Mutating a nanobody against a Pseudomonas alcaligenes protein

The target is a Pseudomonas alcaligenes protein with a putative pyridoxamine 5'-phosphate oxidase domain. The site spans a helix, the strands beside it and their adjoining loops, and the binder is a nanobody. All structures and binding effects described here come from computation, not measurement.

Target sequence: MDALSLDEELADFISQGALIRLASATATGVPDLCFGLACFVDPARQRLRVAFDERQAGAVLQLAVQGGRAALVFSDPVSHRTVQIKTRDARLGGVAGSELAEIARRVSLANRRLDLIGFGDPFASTLNGYEPERLVFLHCGIHALFDQTPGPNAGKALAGAP

Starting nanobody: QVQLQESGGGLVQAGGSLRLSCAASGRTFTLLVMGWFRQAPGKEREFVAAIFRIGDTTNYADSVKGRFTISRDNAKNTVYLQMNSLKPEDTAVYYCAASDEYYPGAEYQYWGQGTQVTVSS

Backbone model:
């Protein structure tokens, strides 16, 4: 199978202020969820690096890496546009000090979008709060891509079909 | 590049204690795993203890459980190994190891030069 890539518009959507959730299942099949902070897309638009605060996200991150299977959900709280990316190759990586400013800038974009619908501070800073020294990256490729925007197209495969 | 420097080794009598330190320097990457290995003369290097940044989860070799404690100081990028109730069979060169990646089957990427621990009878 060839590596999937995002089109440029979709790469911009997930990297510039979308709300991020990561889902993985426990051994008993009960899903667990955590919040991501910022998504970085590589130049080929085939790989993602998603920042998380490990205190909040650690349990879900460990499930994702151990099983290799996880789902990332990106949403715009204003338009309700929602895209799901499934992955099979999740791994953890460290965060460089030089990346902290850009992570903060992208978190601010997400907080501003929450503010537009009346969910500004303190809600936004509580939802997307983090300690810089606790940041980790989830690295992953794209196994499948789905439109999950509420409406008649919810669940439709965009790429990497079943 | 990440460089690891161990300290705190030495000679101690059986039943005694030592504390090893390992400081990471170089690139300022988050280290996800830091740990200790040891190698006695004529033996293969063996795992002693590791601490995973996420949840501060620790893992120990059976031979050291209850006697050794691994900990870390995030602000200093330093890992410690508190070794209590030392036995002559703990005599070895102790190596610090670390990685800024984690996935099943990942290897340690960075290794220190080692520090000698000698436990006399």
């Amino acid at each position: 199978m060839d590596a999937l890539s995002l089109d440029e518009e979709l790469a911009d959507f997930i990297s510039q202020g979308a709300l991020i959730r990561l889902a993985s299942a426990t051994a008993t099949g009960v899903p667990d969820l955590c919040f991501g902070l910022a998504c970085f897309v590589d130049p080929a638009r085939q790989r993602l690096r998603v920042a998380f605060d490990e205190r909040q996200a650690g349990a879900v991150l460990q499930l994702a890496v151990q099983g290799g299977r996880a789902a990332l959900v990106f949403s715009d709280p204003v338009s309700h546009r929602t895209v799901q990316i499934k992955t099979r190759d999740a791994r953890l990586g460290g965060v460089a000090g030089s990346e902290l400013a850009e992570i903060a800038r992208r978190v601010s974009l997400a907080n501003r979008r929450l503010d537009l619908i009346g969910f500004g501070d303190p809600f936004a800073s509580t939802l997307n709060g983090y300690e810089p020294e606790r940041l980790v990256f989830l690295h992953c490729g794209i196994h499948a891509l789905f439109d999950q925007t509420p409406g008649p197209n919810a669940g439709k495969a965009l790429a990497g079909a079943p | 590049q990440v460089q690891l420097q161990e300290s705190g080794g030495g000679l101690v009598q059986a039943g005694g204690s030592l504390r090893l330190s390992c400081a990471a320097s170089g690139r300022t990457f988050t280290l996800l795993v830091m740990g200790w290995f040891r190698q006695a003369p004529g033996k293969e290097r063996e795992f002693v203890a590791a601490i995973f940044r996420i949840g501060d989860t620790t893992n120990y070799a059976d031979s050291v459980k209850g006697r050794f404690t691994i900990s870390r100081d995030n602000a200093k990028n330093t890992v410690y190994l508190q070794m209590n109730s030392l036995k002559p069979e703990d005599t070895a060169v102790y190596y610090c190891a670390a990685s800024d990646e984690y996935y099943p089957g990942a290897e340690y990427q960075y290794w220190g030069q080692g520090t000698q621990v000698t436990v006399s009878s």

Numbering is sequential along each chain and follows no antibody scheme. In the starting model, CDR3 lies along a target strand, with Asp100 and Tyr102 making backbone hydrogen bonds to target Gly94 and Leu92. Binder Tyr102 also rests against target Val65, Tyr103 against Arg91, and Pro104 against Val65 and Gln66. In CDR1, Phe29, Thr30 and Leu32 follow the target from Leu92 to Ala96. In CDR2, Phe52, Ile54 and Gly55 meet the helix between target Glu54 and Gln62, while Arg53 reaches the backbone of target Glu133. Each trial is made on the template, meaning the best design so far, and compared with it.

Trial 1, F52Q, is predicted to bind far worse. The binder's Phe52 ring lies against target Gln62, and with glutamine in its place the nanobody cannot be placed reliably. The starting interface may depend on that ring, though there are no trustworthy new contacts to inspect. The template keeps Phe52.

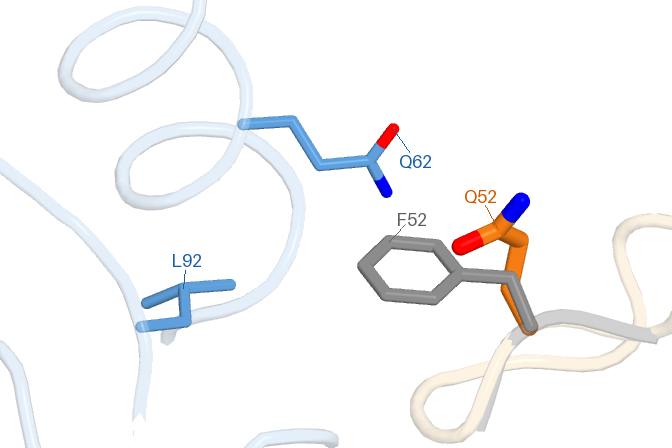
F52Q laid onto the earlier pose, with the old side chain gray, the new one orange, and target Gln62 and Leu92 blue. Dashes in these pictures mark polar contacts in a single prediction; some don't hold up in repeat predictions, and the text doesn't count them.

In trial 2, T28I, computed binding goes up. Binder Thr28 only grazes target Val95, Ala96 and Gly97, and isoleucine makes no lasting contact, so the benefit is probably indirect. Binder Phe29 gains contact with target Pro132 and Glu133, and Thr30 with target Ala96, while Arg53 loses its hydrogen bond to the Glu133 backbone. T28I enters the template.

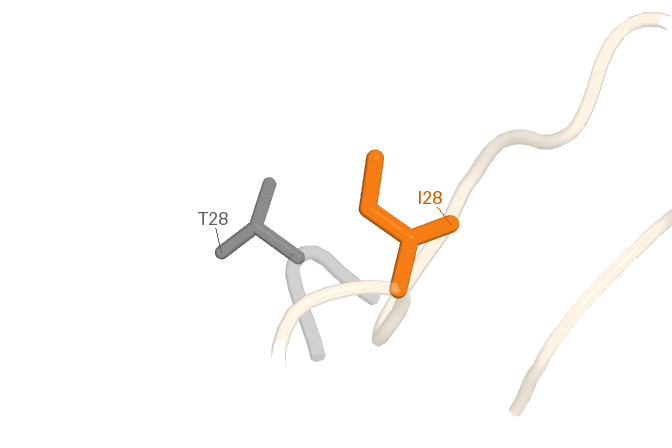
T28I, with the old binder laid onto the new pose and no target residue near enough to draw.

Trial 3 makes F29R/G55R, which is predicted to bind better. Binder Phe29 lies against target Val95, Pro132 and Glu133, whereas arginine contacts Ala96, donates a hydrogen bond to the Pro132 backbone and forms a salt bridge with Glu133. Binder Gly55 hardly reaches the helix, but Arg55 stretches over target Gly58 and Ala59 and hydrogen-bonds to Gln62, although binder Ile54 loses its backbone bond to that glutamine. Both spots plausibly suit a long aliphatic stem with a polar tip. This trial cannot divide the credit, and both mutations are carried forward.

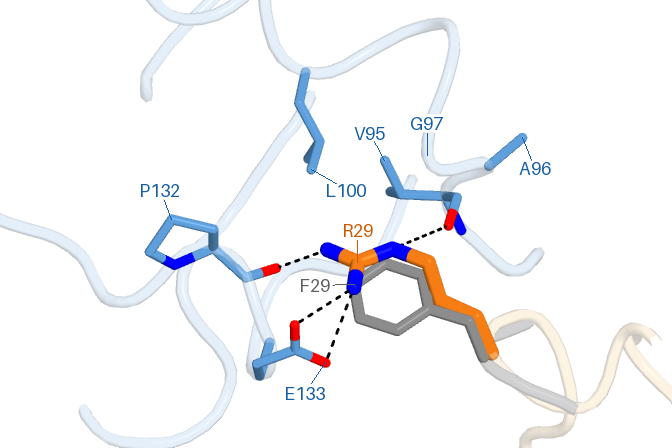
F29R beside target Val95, Ala96, Pro132 and Glu133.

With Y102R in trial 4, computed binding goes down sharply. The binder's tyrosine covers target Val65 and Leu92 while its backbone pairs with Leu92, and the arginine variant has no dependable binding mode. A flexible, charged side chain is probably a poor substitute for a ring on this hydrophobic patch, and Tyr102 stays.

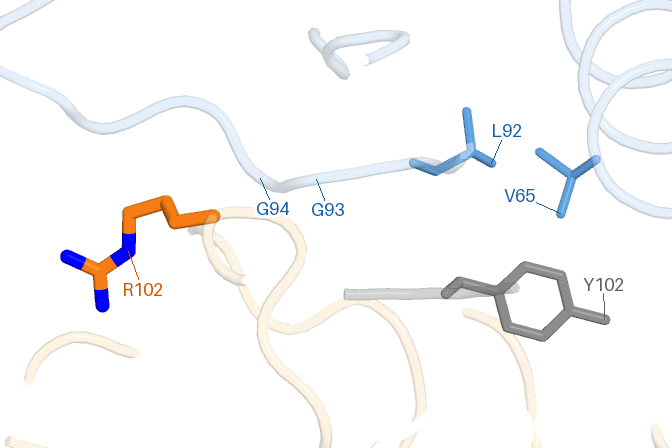
Y102R laid onto the earlier pose, with target Val65, Leu92, Gly93 and Gly94.

Trial 5, R29H/L32F, is predicted to bind much worse and is discarded. It replaces both the arginine bonded to target Pro132 and Glu133 and the leucine seated against target Leu92, Gly93, Gly94 and Val136, and the resulting complex is uncertain. Histidine may be too short, or phenylalanine too bulky, but the two effects cannot be separated.

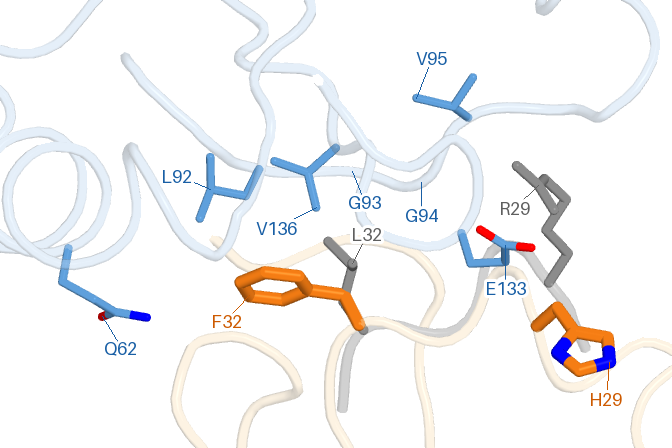
R29H/L32F with target residues including Leu92, Gly94, Glu133 and Val136.

Trial 6, E101T, leaves computed binding essentially unchanged. Binder Glu101 only brushes target Leu92, and threonine is just as loosely associated with Leu92 and Gly93. Neither side chain seems to contribute much, even between two residues that pair with the target strand. The template retains glutamate.

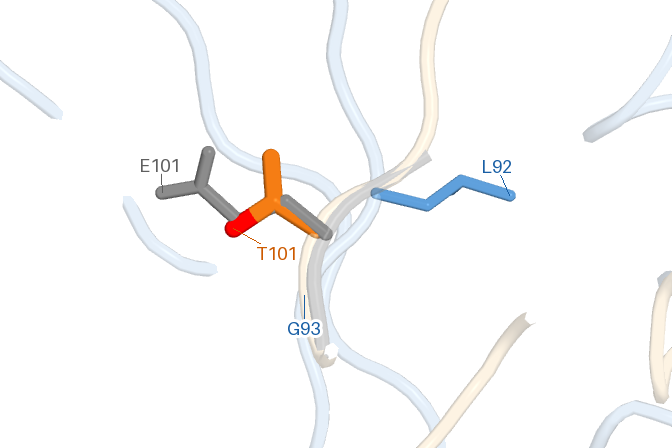
E101T near target Leu92 and Gly93.

In trial 7, R55I, computed binding falls a long way. The binder's arginine spans target Gly58 and Ala59 and bonds to Gln62, while isoleucine manages only a glancing contact with Gln62. Binder Thr57 loses its hydrogen bond to that residue too. A short, branched hydrocarbon apparently lacks the reach and polarity useful here, so Arg55 remains.

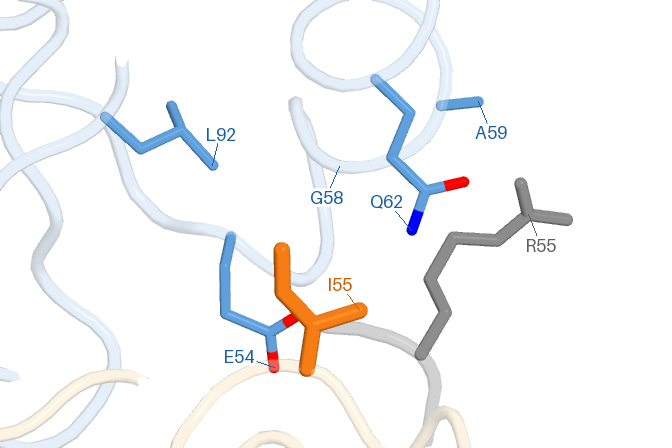
R55I facing target Glu54, Gly58, Ala59 and Gln62.

Trial 8 combines F52D/P104G and is predicted to bind far worse. In the template, Phe52 contacts target Gln62 and Leu92, and Pro104 contacts target Val65 and Gln66. The variant gives no credible pose. A charge near Leu92 could be costly, as could exchanging a rigid proline for a flexible glycine, but neither is tested alone. Both mutations are dropped.

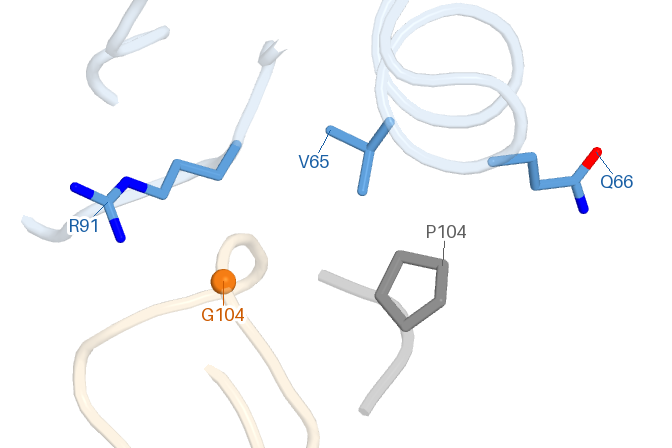
P104G laid onto the earlier pose, with target Val65, Gln66 and Arg91.

Trial 9 makes F52Q on the current template, and computed binding goes up. The ring's contacts with target Gln62 and Leu92 give way to a hydrogen bond with Gln62, and the backbone of binder Ile54 regains its own bond to that residue. This is the mutation that fares so poorly in trial 1, but it now has T28I, F29R and G55R around it. Those may hold the nanobody firmly enough for a polar partner to become more useful than the ring. Gln52 joins the template.

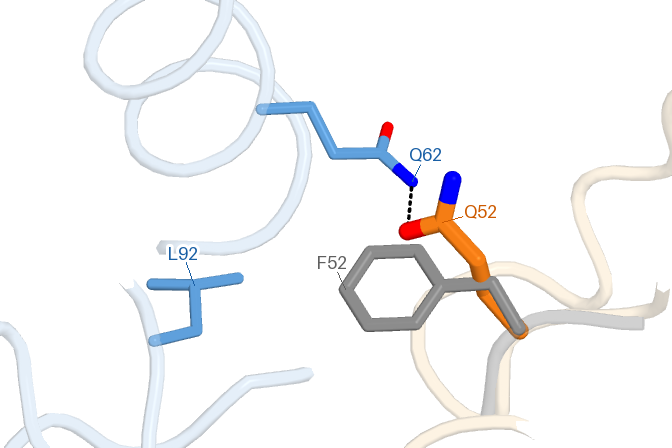
F52Q beside target Gln62 and Leu92.

Trial 10, L32W, is predicted to bind much worse. Binder Leu32 fits against target Leu92, Gly93, Gly94 and Val136, and with tryptophan the model settles on no reliable arrangement. Because the two glycines lack side chains, leucine is already meeting the target's main chain, which probably leaves little room for an indole. Leucine is kept.

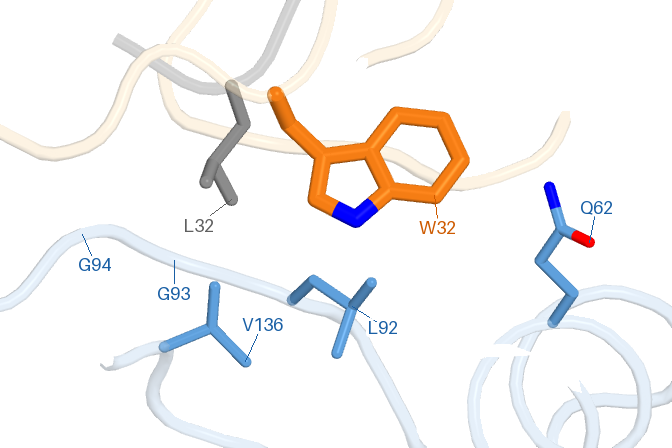
L32W among target Gln62, Leu92, Gly93, Gly94 and Val136.

With I54Q in trial 11, computed binding drops steeply. Binder Ile54 touches target Glu54, Gly58, Gln62 and Val136, bridging helix and strand. Glutamine keeps Glu54 and Val136 and adds Arg134, but leaves Gly58 and Gln62. Binder Arg53 also loses its salt bridge to target Glu54 and its bond to the Leu135 backbone. New contacts from binder Arg55 to target Glu54, including a salt bridge, and from binder Glu101 to target Arg91 do not compensate. Isoleucine seems to position the surrounding loop, and it stays.

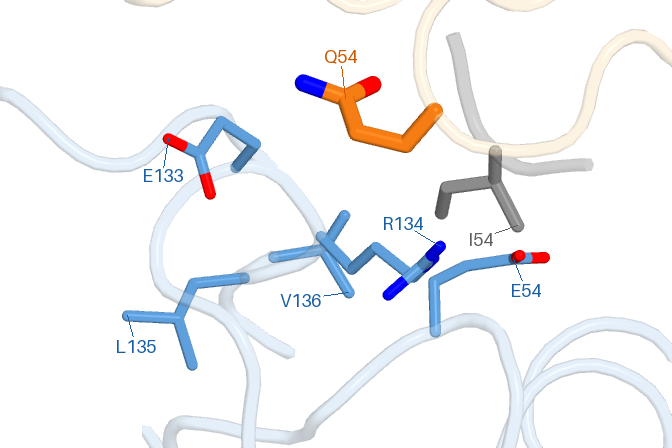
I54Q, with the old binder laid onto the new pose, near target Glu54, Arg134, Leu135 and Val136.

Trial 12, L32K/R53S, is predicted to bind far worse and is set aside. The nanobody adopts a different pose, in which neither new residue holds a contact. Gone are the leucine's fit against the target strands and the arginine's bonds to target Glu54 and Leu135. Putting a charge in a nonpolar seat or removing a salt bridge could each be responsible.

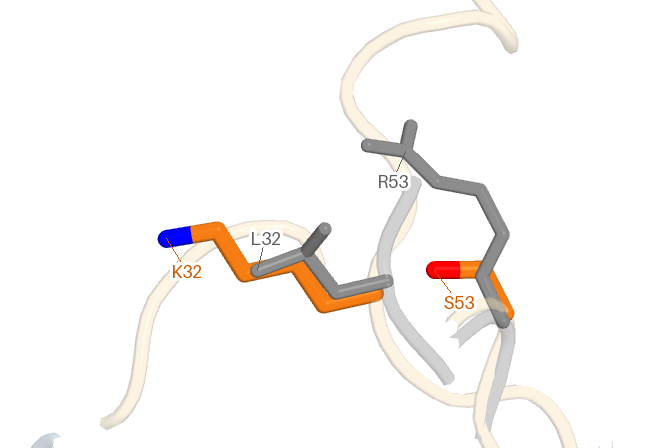
L32K/R53S, with the old binder laid onto the new pose and no target residue close enough to show.

In trial 13, R29K/R53K, computed binding goes down although both charges are preserved. In this template, Arg29 lies along target Ala96 and Leu100 and bonds to the Pro132 backbone, whereas lysine merely skims Val95. Binder Lys53 keeps the bond to target Leu135 and adds contacts with the Glu133 backbone and Arg134, but gives up the Glu54 salt bridge. Binder Ile54 trades target Glu54 for Leu92, and binder Arg55 gains a backbone bond to Glu54. Arginine's broad guanidinium group probably matters at one or both positions, and both arginines are retained.

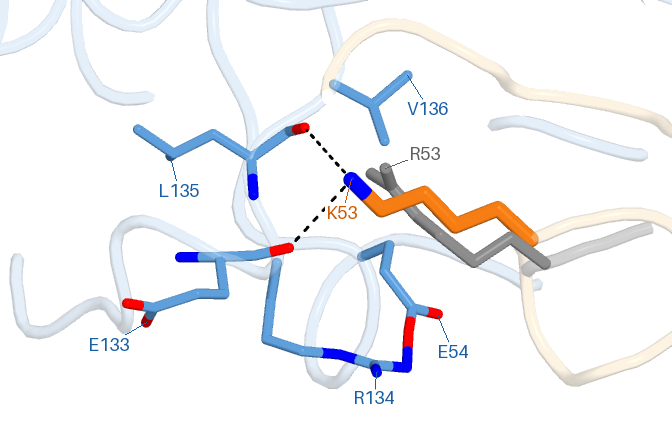
R53K with target Glu54, Glu133, Arg134 and Leu135.

Trial 14, Y102D, brings a large fall in computed binding. Aspartate preserves the backbone pairing and some contact with target Leu92, but no longer reaches Val65, and binder Gln52 loses its bond to target Gln62. Together with Y102R, this suggests that strand pairing is not enough and that the patch prefers a ring to a charge of either sign. The template is unchanged.

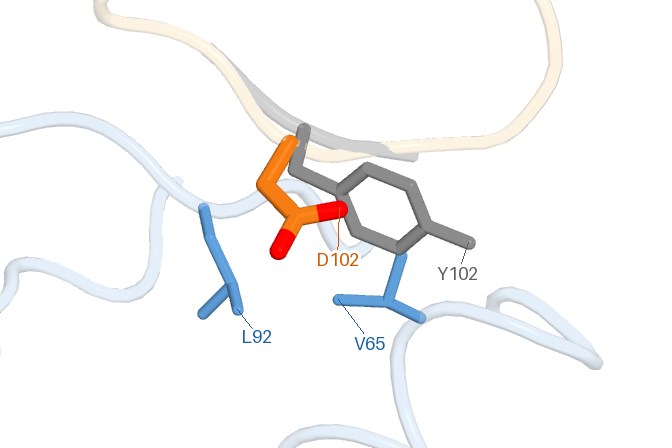
Y102D against target Val65 and Leu92.

Trial 15, R55G, is predicted to bind worse. Restoring the original glycine removes the contacts with target Gly58, Ala59 and Gln62 and supplies nothing in return. This isolates one half of trial 3 and indicates that Arg55, which is kept, contributes in its own right. Isoleucine costs more, albeit on an earlier template, so bulk alone is unlikely to be the benefit.

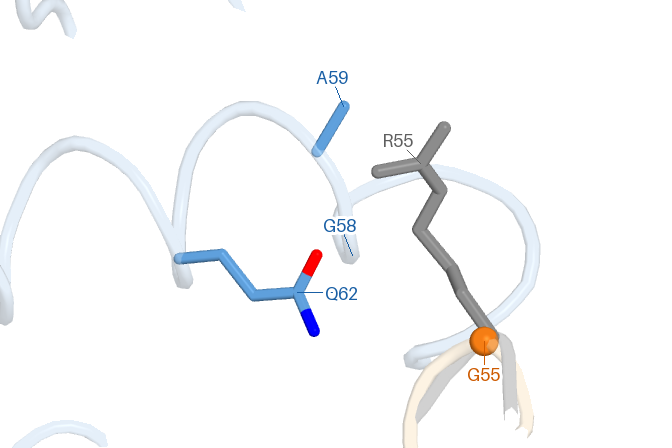
R55G beside target Gly58, Ala59 and Gln62.

With L32F/P104E in trial 16, computed binding is much lower. Phenylalanine still meets target Leu92, Gly93 and Val136 but loses Gly94. Glutamate keeps the proline's contact with target Gln66 and replaces its packing against Val65 with a backbone hydrogen bond. Binder Glu101 gains target Arg91, but binder Thr30 comes away from target Gly94 and Ala96, and Arg53 no longer lies against target Glu54. The ring may be displacing its neighbors, though P104E could share the blame. Neither is adopted.

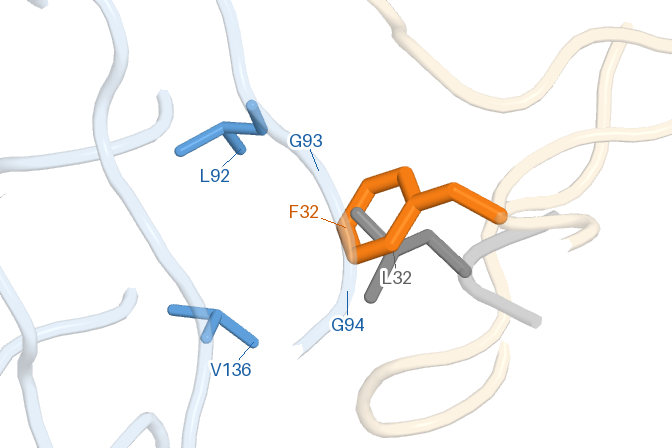
L32F against target Leu92, Gly93, Gly94 and Val136.

Trial 17, L32Y, is predicted to bind far worse. Like phenylalanine, tyrosine keeps target Leu92, Gly93 and Val136 and loses Gly94. Binder Thr30 also loses Gly94, and the salt bridge from binder Arg53 to target Glu54 breaks. With a single mutation producing these changes, it seems likely that an aromatic ring here disturbs both CDR1 and CDR2. Leu32 stays.

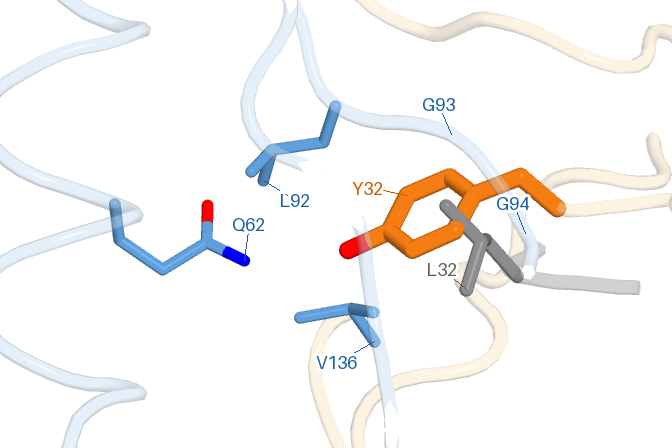
L32Y with target Gln62, Leu92, Gly93, Gly94 and Val136.

The best design overall is the template from trial 9, T28I/F29R/F52Q/G55R, which is predicted to bind far better than the starting nanobody.

Final sequence: QVQLQESGGGLVQAGGSLRLSCAASGRIRTLLVMGWFRQAPGKEREFVAAIQRIRDTTNYADSVKGRFTISRDNAKNTVYLQMNSLKPEDTAVYYCAASDEYYPGAEYQYWGQGTQVTVSS

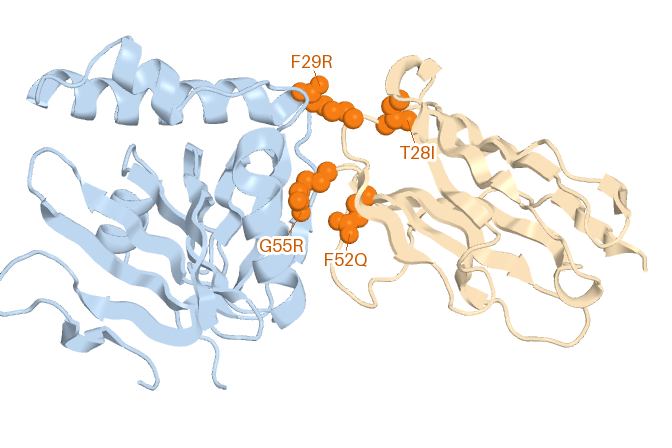
The final complex, with the target pale blue, the binder pale orange and the side chains that differ from the start as orange spheres.

Against this target, the predictions favor a closely fitted nonpolar center with polar contacts around it. Binder Leu32 sits on the glycine-rich strand, Ile54 bridges the helix and target Val136, and Tyr102 covers target Val65 and Leu92. Alongside them, CDR3 pairs its backbone with the strand and sets Pro104 against the helix. Target Gln62 is best served by hydrogen-bonding partners, including Arg55 and, once the other three mutations are present, Gln52. Arginine is also favored at binder position 53, for target Glu54 and the Leu135 backbone, and at 29, for the Pro132 backbone, though both are varied only in double mutants. Binder Ile28 seems to help indirectly, and position 101 accepts glutamate or threonine.

The predictions argue against aromatic rings, and possibly charge, at binder position 32, glutamine at 54, isoleucine or glycine at 55, a charged residue at 102, and exchanging the arginines at 29 and 53 together for lysine.